Editing a nanobody against a Bacillus CDI immunity protein domain

The target was a CDI immunity protein domain-containing protein from Bacillus.

Target sequence: MIELINVNDLITPEHLPIKNLLDSSLMCNSFKWVLENVSDGNGCGLDYSGGFTFWSDLDDYDKAFYEEEFTGVEVDYRDSQVVIDYETIYKYFQIAVSNYLKTSPNEKEGVYQLLSKMKEAFGL

Starting nanobody binder, numbered sequentially along the chain: EVQLVESGGGLVQAGGSLRLSCAASGFTVGDNYMYWYRQAPGKQRVVVASIDDSGLKKYSNSVKGRFTISRDNAKNTVYLQMNSLKPEDTAVYYCARREGKYNSKDSHWGQGTQVTVSS

Computed backbone of the complex, before any changes:
Amino acid sequence: MIELINVNDLITPEHLPIKNLLDSSLMCNSFKWVLENVSDGNGCGLDYSGGFTFWSDLDDYDKAFYEEEFTGVEVDYRDSQVVIDYETIYKYFQIAVSNYLKTSPNEKEGVYQLLSKMKEAFGL
Amino acid sequence: EVQLVESGGGLVQAGGSLRLSCAASGFTVGDNYMYWYRQAPGKQRVVVASIDDSGLKKYSNSVKGRFTISRDNAKNTVYLQMNSLKPEDTAVYYCARREGKYNSKDSHWGQGTQVTVSS
């Protein structure tokens, strides 16, 4: 089965939630939808799996979950969650897109445009 | 139609425990993002705990380690076990349902149940 992120590409094992979440998005035919949302700086979730959360996604009611505003993206997968900085998230999406294109080469221009949009949205 | 009915509130001394229940109808609690909120007198409503459709639980810092959210899908009910209660936990507690993590505008709310913790 094609993986979007290989475990050996993870900078730290604590980032495993992003591998599991992105691989799940491929299984659900939702990777491009995830890429579109994250490149807009918008959170999104996969049913029963987890999701991506930006600080700007949170209502004032929900900020009580956090001691302070985080920088980066909170990634959750089932019982695991981690905040990953913008630069590192972008690198994982570059890897994911590279692997996605192995089976969807016709989408190359579109997904690279989304990556460029993500880089700009993250201020990188 | 969606209904949420909270129960289990009451008066308890500091250090005590209460278990709140939220009986839901019109939707399946296991397929939704379920929340407990509270509103103390003169304060804004704030989140206490959540359980999402993956089973991930979150807690506000003020209740972490003392409160436990859970659900029973067979009874279509969400619970909040509240241990080591403090006077600052005094509030009306609300159960809420969201179809997604980020759409609080479409939340459905119960009528609330009063919890009063005496010192």

All structures and binding outcomes here were estimated computationally, and none was measured.

Trial 1. The predicted affinity of the p.Asp53Tyr, p.Leu56Val and p.Lys58Val variant came out far behind that of the starting design, which remained the parent sequence. In the binder's CDR2, Asp53 had hydrogen-bonded to the backbone of target Tyr48, and Leu56 had rested against target Asp76 and Asp79. Binder Lys58 had formed a salt bridge with target Glu74 and a hydrogen bond with target Tyr66, neither of which a valine side chain can make. The variant could not be placed reliably, and no single edit could be blamed.

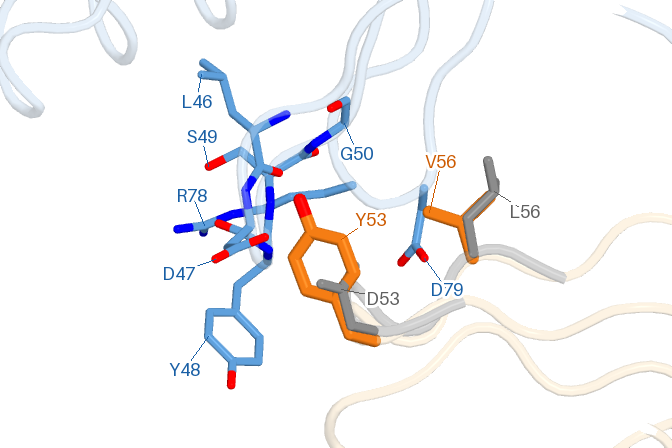
The p.Asp53Tyr and p.Leu56Val edits overlaid on the parent pose, with old side chains gray, new ones orange and target residues, including Tyr48 and Asp79, blue. In every panel, a dashed line is a polar contact in that particular model; the description keeps to bonds found in a majority of the models.

Trial 2. Scored the p.Asp53Ile, p.Lys58Leu and p.Tyr102Val variant; the computed verdict was strongly detrimental. Binder Tyr102, in CDR3, had lain against target Gly43, Cys44, Thr53 and Asp57, a patch that valine was probably too small to cover. The other edits removed polar groups that had bonded to the target. Without a trustworthy model of the complex, these explanations stayed tentative.

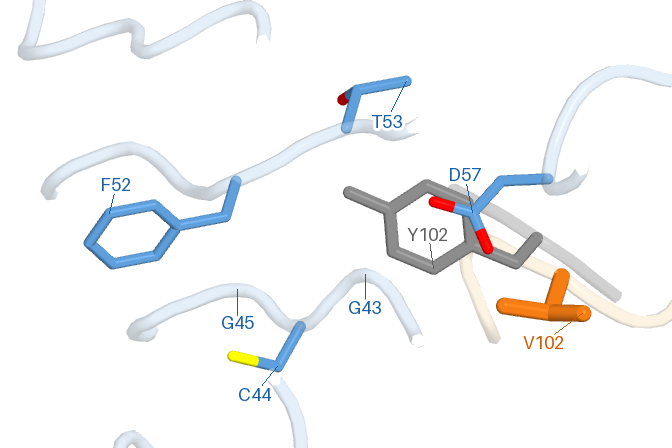
The p.Tyr102Val edit overlaid on the parent pose near target Gly43, Cys44, Thr53 and Asp57.

Trial 3. Edited by p.Ser50Ile and p.Asp53Tyr, the binder was predicted to bind much less strongly. Binder Ser50 had touched target Phe65, while binder Asp53 had sat against target Tyr48, close to the like charge of target Asp47. Any relief of that repulsion was apparently outweighed, perhaps by added bulk or a lost hydrogen bond, but no dependable binding geometry emerged to show which.

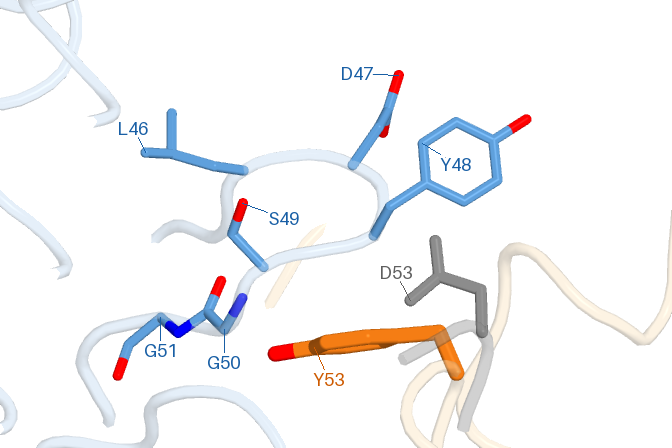
The p.Asp53Tyr edit beside target Asp47, Tyr48 and Ser49.

Trial 4. The binder was altered by p.Lys58Arg, p.Gly100Asn and p.Lys101Tyr. Its modelled grip was greatly loosened, and its placement became uncertain. Binder Lys101 had formed a salt bridge with target Asp76, so a neutral ring there was a plausible cause. By comparison, arginine preserved the charge at binder position 58, and binder Gly100 had made no lasting contact.

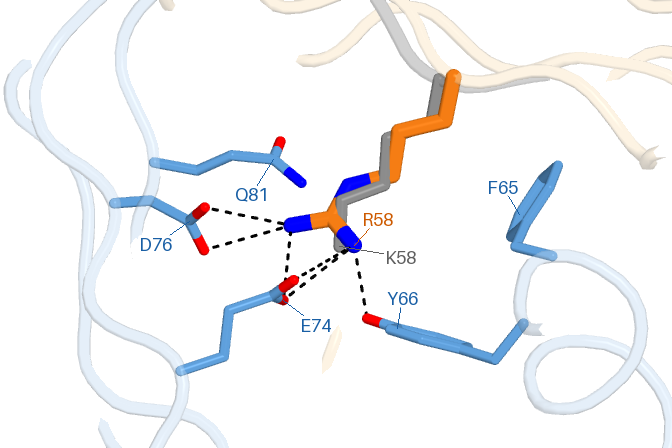
The p.Lys58Arg edit among target Phe65, Tyr66, Glu74 and Gln81.

Trial 5. With p.Lys101Arg and p.Tyr102Phe in place, the variant was predicted to outperform the parent sequence. Binder Arg101 kept the salt bridge to target Asp76 and the hydrogen bond to target Thr53, and also reached target Gly51. Binder Phe102 still covered target Gly43, Thr53 and Asp57, but gave up contact with Cys44 and hydrogen bonds to Thr53 and the Phe52 backbone. Binder Tyr37 and Val47 also let go of target Asp62. The tyrosine hydroxyl thus appeared dispensable, at least alongside arginine. Both edits were carried forward.

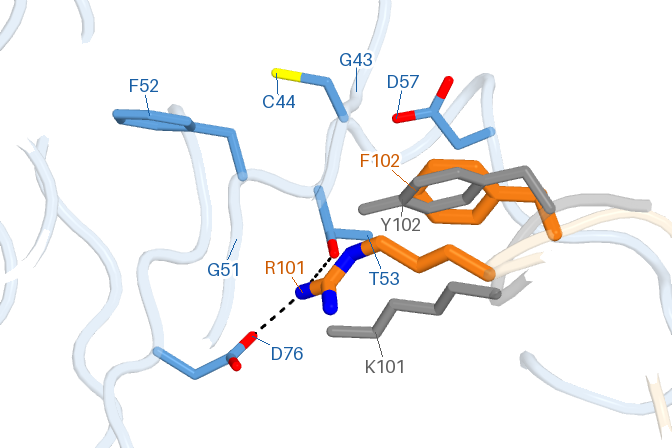
The p.Tyr102Phe and p.Lys101Arg edits with target Gly43, Gly51, Thr53, Asp57 and Asp76.

Trial 6. The computed affinity of the p.Asp31Glu, p.Asp52Leu and p.Gly100Asp variant, set against the parent sequence, came out ahead. Binder Asp52 had been close to target Asp76. Leucine made no persistent contact there, but may have helped by removing the repulsion between carboxylates. Binder Glu31 leaned on target Tyr48 without the earlier hydrogen bond, and binder Asp100 found no stable partner. Elsewhere, binder Leu56 met target Gln81 and binder Phe102 met target Cys44. All three edits were kept, their separate contributions unresolved.

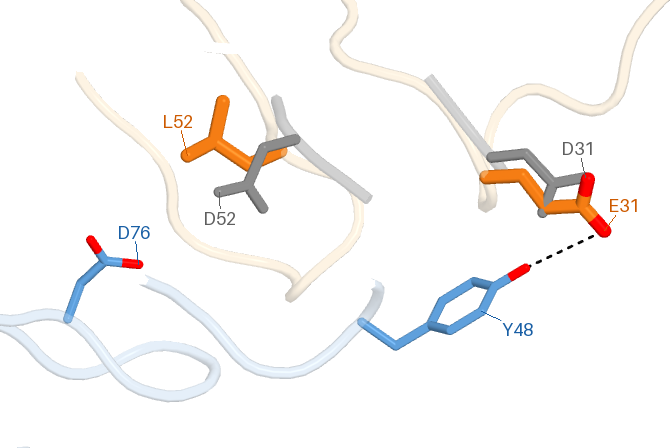
The p.Asp31Glu and p.Asp52Leu edits with target Tyr48 and Asp76.

Trial 7. Scored the p.Ser54Gly and p.Arg101Gln variant; the predicted effect was severely detrimental. Binder Ser54 had touched target Ser49 and Arg78 and hydrogen-bonded to the latter's backbone, whereas glycine only grazed the surface. Binder Gln101 brushed its target neighbours, including Gly51 and Asp76, without arginine's salt bridge. Weaker anchoring of both CDR2 and CDR3 probably accounted for the loss.

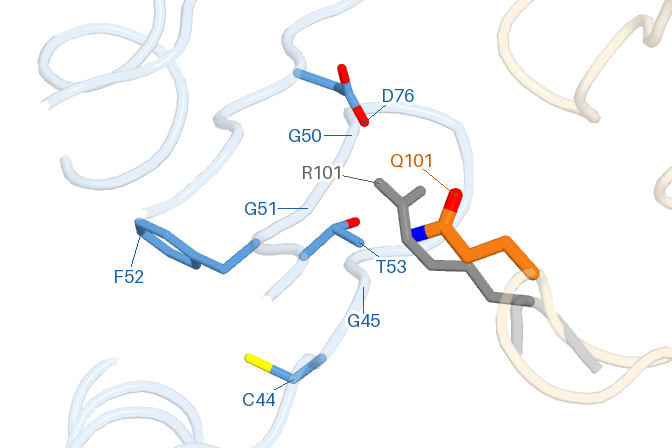
The p.Arg101Gln edit near target Gly51, Thr53 and Asp76.

Trial 8. Edited by p.Arg98Tyr and p.Phe102Ser, the binder was expected to bind far less strongly. No convincing complex was obtained, leaving only the old contacts as a guide. Tyrosine could not reproduce the salt bridge from binder Arg98 to target Asp62, and serine would probably leave bare much of the target surface that binder Phe102 had covered.

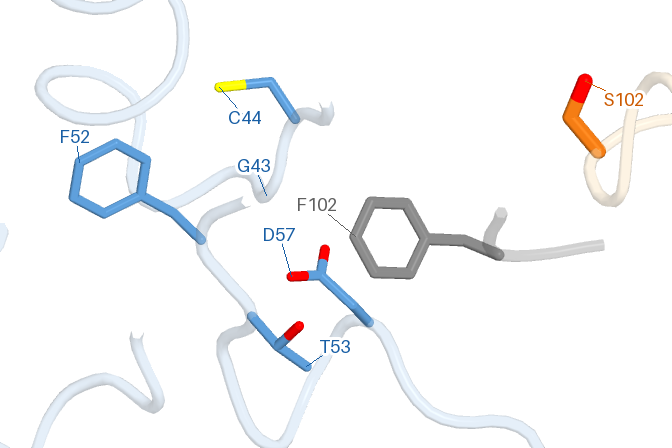
The p.Phe102Ser edit overlaid on the parent pose beside target Gly43, Cys44, Thr53 and Asp57.

Trial 9. The binder was altered by p.Lys58Asn, p.Arg101Ala and p.Phe102Met. Its predicted hold was thereby much weakened, with no settled orientation on the target. The first two edits removed the positive charges paired with target Glu74 and Asp76, likely a costly change on this acidic surface. Whether flexible methionine could stand in for the flat ring at binder position 102 could not be judged separately.

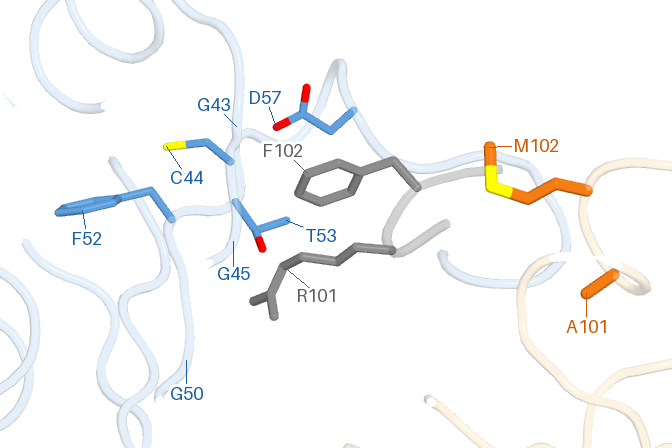
The p.Phe102Met and p.Arg101Ala edits overlaid on the parent pose near target Gly43, Thr53 and Asp57.

Trial 10. When p.Lys58Trp and p.Arg101Met went in, the parent sequence was by far the better predicted binder. Both new side chains were large, but neither could restore the salt bridges to target Glu74 and Asp76. This suggested that hydrophobic bulk was no substitute for charge, although the variant's position was too uncertain for new contacts to be read.

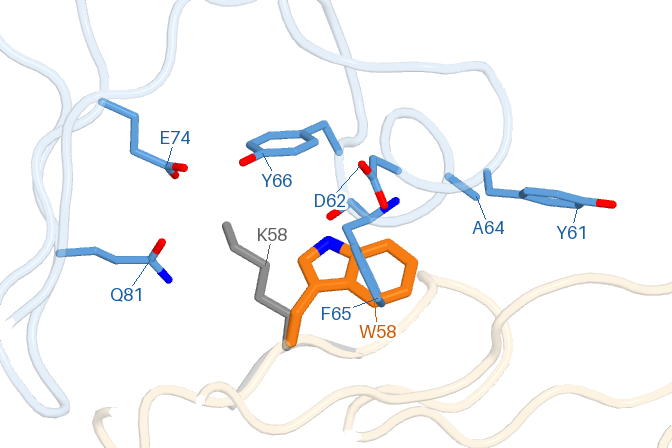
The p.Lys58Trp edit overlaid on the parent pose near target Phe65, Tyr66 and Glu74.

Trial 11. The modelled affinity of the p.Ser54Gln and p.Lys58Met variant came out behind that of the parent sequence. Binder Gln54 touched target Tyr48 and hydrogen-bonded to target Asp76 instead of the Arg78 backbone. Binder Met58 stayed against target Phe65 but lost lysine's polar links to target Tyr66, Glu74 and Gln81. Binder Tyr37 regained its bond to target Asp62, while binder Glu31, Arg101 and Ser104 lost some packing. The new bonds apparently did not repay the losses.

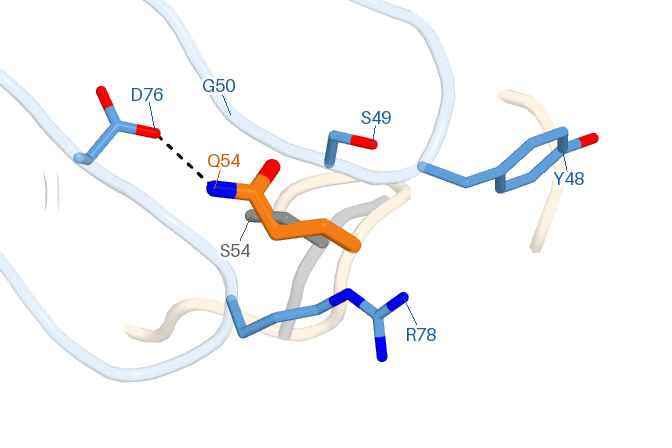
The p.Ser54Gln edit among target Tyr48, Ser49, Asp76 and Arg78.

Trial 12. Scored the p.Asp53Ile, p.Arg101Lys and p.Ser104Gly variant; the computed verdict was heavily detrimental. Binder Ile53 rested on target Asp47 and Tyr48, without the charge repulsion but also without the hydrogen bond to the Tyr48 backbone. Binder Lys101 held target Asp76 but no longer reached Gly51. Binder Gly104 lost serine's hydrogen bond to target Asp59 and its contact with target Tyr61. Keeping the salt bridge therefore seemed insufficient when these other contacts were lost.

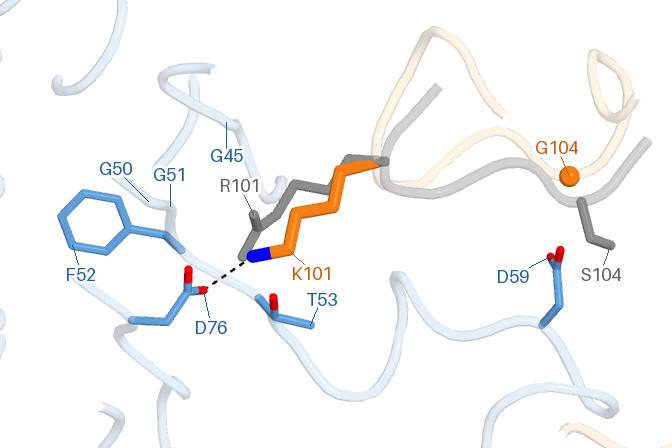
The p.Arg101Lys and p.Ser104Gly edits with target Gly51, Asp59 and Asp76.

Trial 13. With p.Tyr33Phe and p.Lys58Arg applied, the parent sequence was outperformed in predicted binding. Binder residue 33, in CDR1, had no regular target contact before or after. Binder Arg58 lay against target Phe65 but did not show lysine's bonds to target Tyr66, Glu74 and Gln81. The only gain was a hydrogen bond from binder Tyr35 to target Asp62, so the contacts did not readily explain the improvement. Both edits entered the parent sequence.

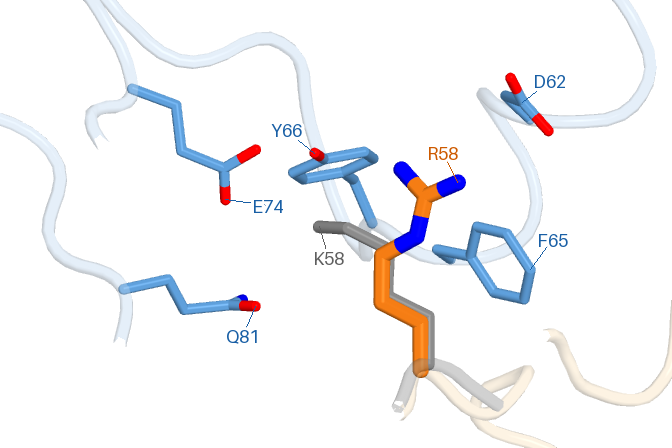
The p.Lys58Arg edit with target Asp62, Phe65, Tyr66, Glu74 and Gln81.

Trial 14. The binder was altered by p.Arg58Leu and p.Phe102Lys. Its computed grip was sharply loosened, and no reliable arrangement of the pair was found. Leucine removed a positive charge from beside target Phe65, and lysine replaced the ring that had covered target Gly43, Cys44, Thr53 and Asp57. A charged, flexible chain may have suited that patch poorly despite the aspartate, though either edit could have been responsible.

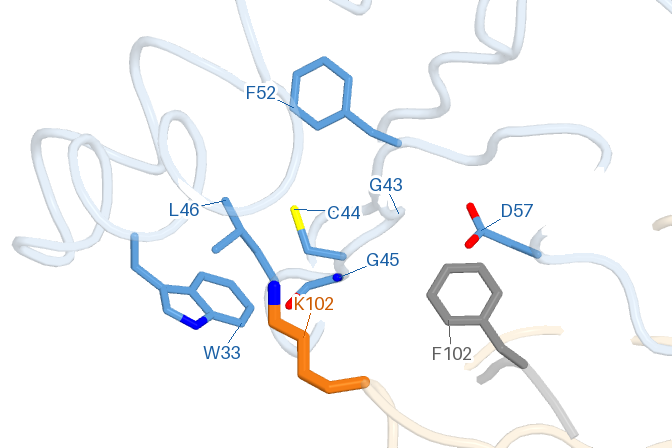
The p.Phe102Lys edit overlaid on the parent pose near target Gly43, Cys44, Phe52 and Asp57.

Trial 15. After p.Tyr35Arg and p.Ser50Ile, the parent sequence remained the better predicted binder. Binder Arg35 formed salt bridges with target Asp59 and Asp62 but gave up tyrosine's contact with target Phe65, which binder Ile50 still touched. Binder Arg58 gained links to target Glu74 and Gln81, and binder Ser104 left target Tyr61. The added charge pairs made the outcome hard to explain from contacts alone; lost aromatic packing or the cost of stripping water from charges may have outweighed them.

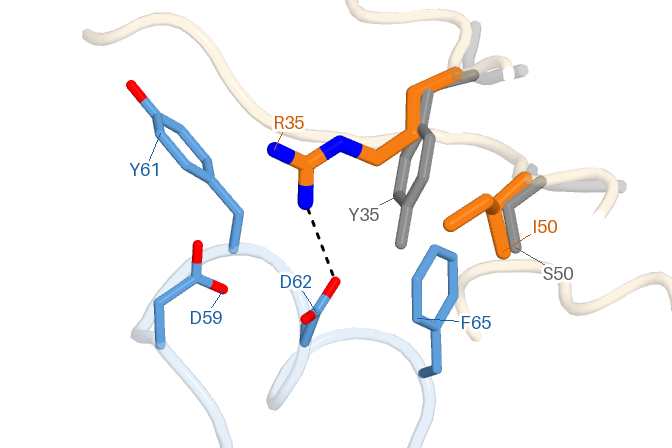
The p.Tyr35Arg and p.Ser50Ile edits beside target Asp59, Tyr61, Asp62 and Phe65.

Trial 16. The predicted affinity of the p.Glu31Asp, p.Asn32Ser and p.Phe33Tyr variant came out about even with that of the parent sequence, which was retained. Binder Asp31 added a hydrogen bond to target Tyr48, while binder Tyr35 lost its bond to target Asp62, possibly an even exchange. Binder residues 32 and 33 still had no consistent contact with the target.

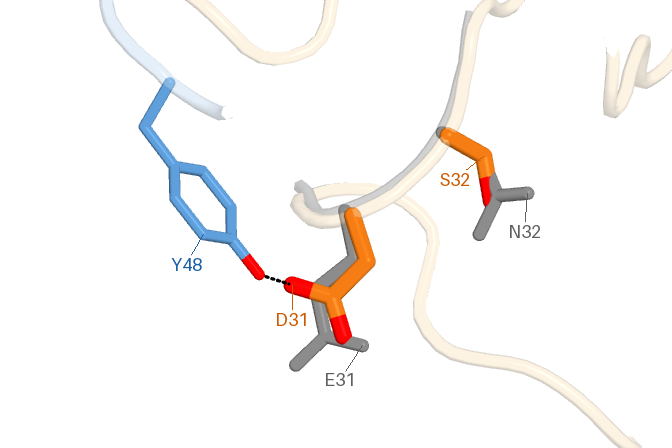
The p.Glu31Asp and p.Asn32Ser edits near target Tyr48.

Trial 17. Scored the p.Gly55Leu and p.Arg98Lys variant; the modelled effect was strongly detrimental. Binder Arg98 had bridged target Asp59 and Asp62, whereas lysine, lacking the broad guanidinium group, held only Asp62. Binder residue 55 merely skimmed the target in either form, but replacing glycine may have strained CDR2. Other contacts shifted too: binder Glu31, Tyr35 and Ser50 lost interactions, while binder Phe33, Tyr37 and Gln44 gained them. The effects of the two edits could not be separated.

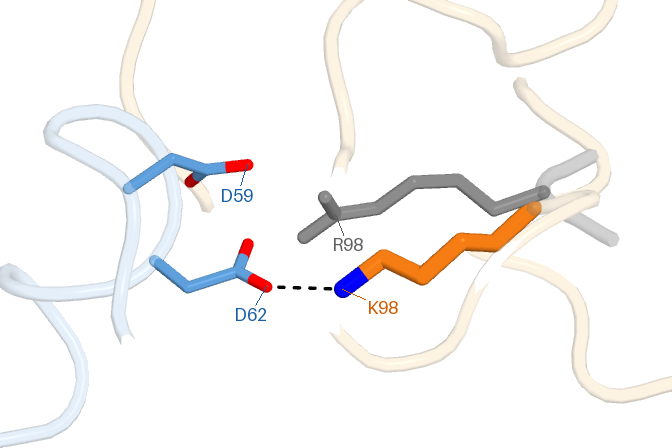
The p.Arg98Lys edit with target Asp59 and Asp62.

The best design overall came from trial 13 and was predicted to bind far better than the start, with a confidently modelled interface. It carried p.Asp31Glu, p.Tyr33Phe, p.Asp52Leu, p.Lys58Arg, p.Gly100Asp, p.Lys101Arg and p.Tyr102Phe.

Final sequence: EVQLVESGGGLVQAGGSLRLSCAASGFTVGENFMYWYRQAPGKQRVVVASILDSGLKRYSNSVKGRFTISRDNAKNTVYLQMNSLKPEDTAVYYCARREDRFNSKDSHWGQGTQVTVSS

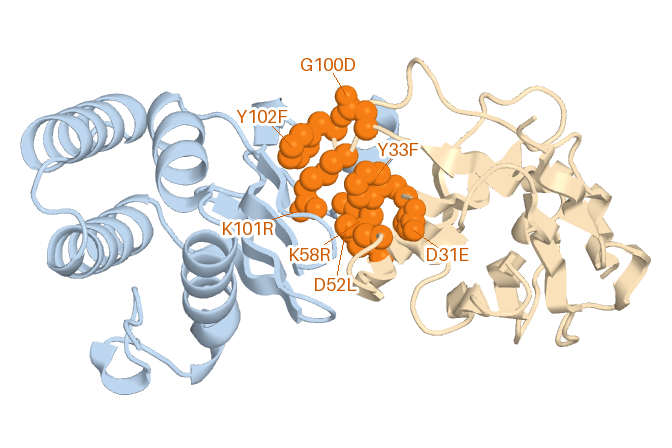
The whole final complex, with the target pale blue, the binder pale orange and side chains that differ from the start as orange spheres.

The predictions favored a binder that met this acidic target with well-placed positive charges and aromatic rings, although edits always came in groups, so each positional preference was an inference. In CDR3, they favored Arg98 facing target Asp59 and Asp62, Arg101 facing target Asp76 and Gly51, and a ring at 102, phenylalanine in the best design, over target Gly43, Cys44, Thr53 and Asp57. Around target Phe65, they favored binder Tyr35, Ser50 and a long basic residue at 58. Binder Asp53, Ser54 and Ser104 supplied short polar side chains for hydrogen bonds, and a neutral residue at binder position 52 avoided a like charge near target Asp76. Binder positions 31 to 33 tolerated conservative changes.

The predictions disfavored variants that neutralized binder positions 58, 98 or 101, removed the ring at 102, or put bulky residues at 53 or 55. Extra salt bridges did not ensure better predicted binding, and lysine could not be assumed to stand in for arginine.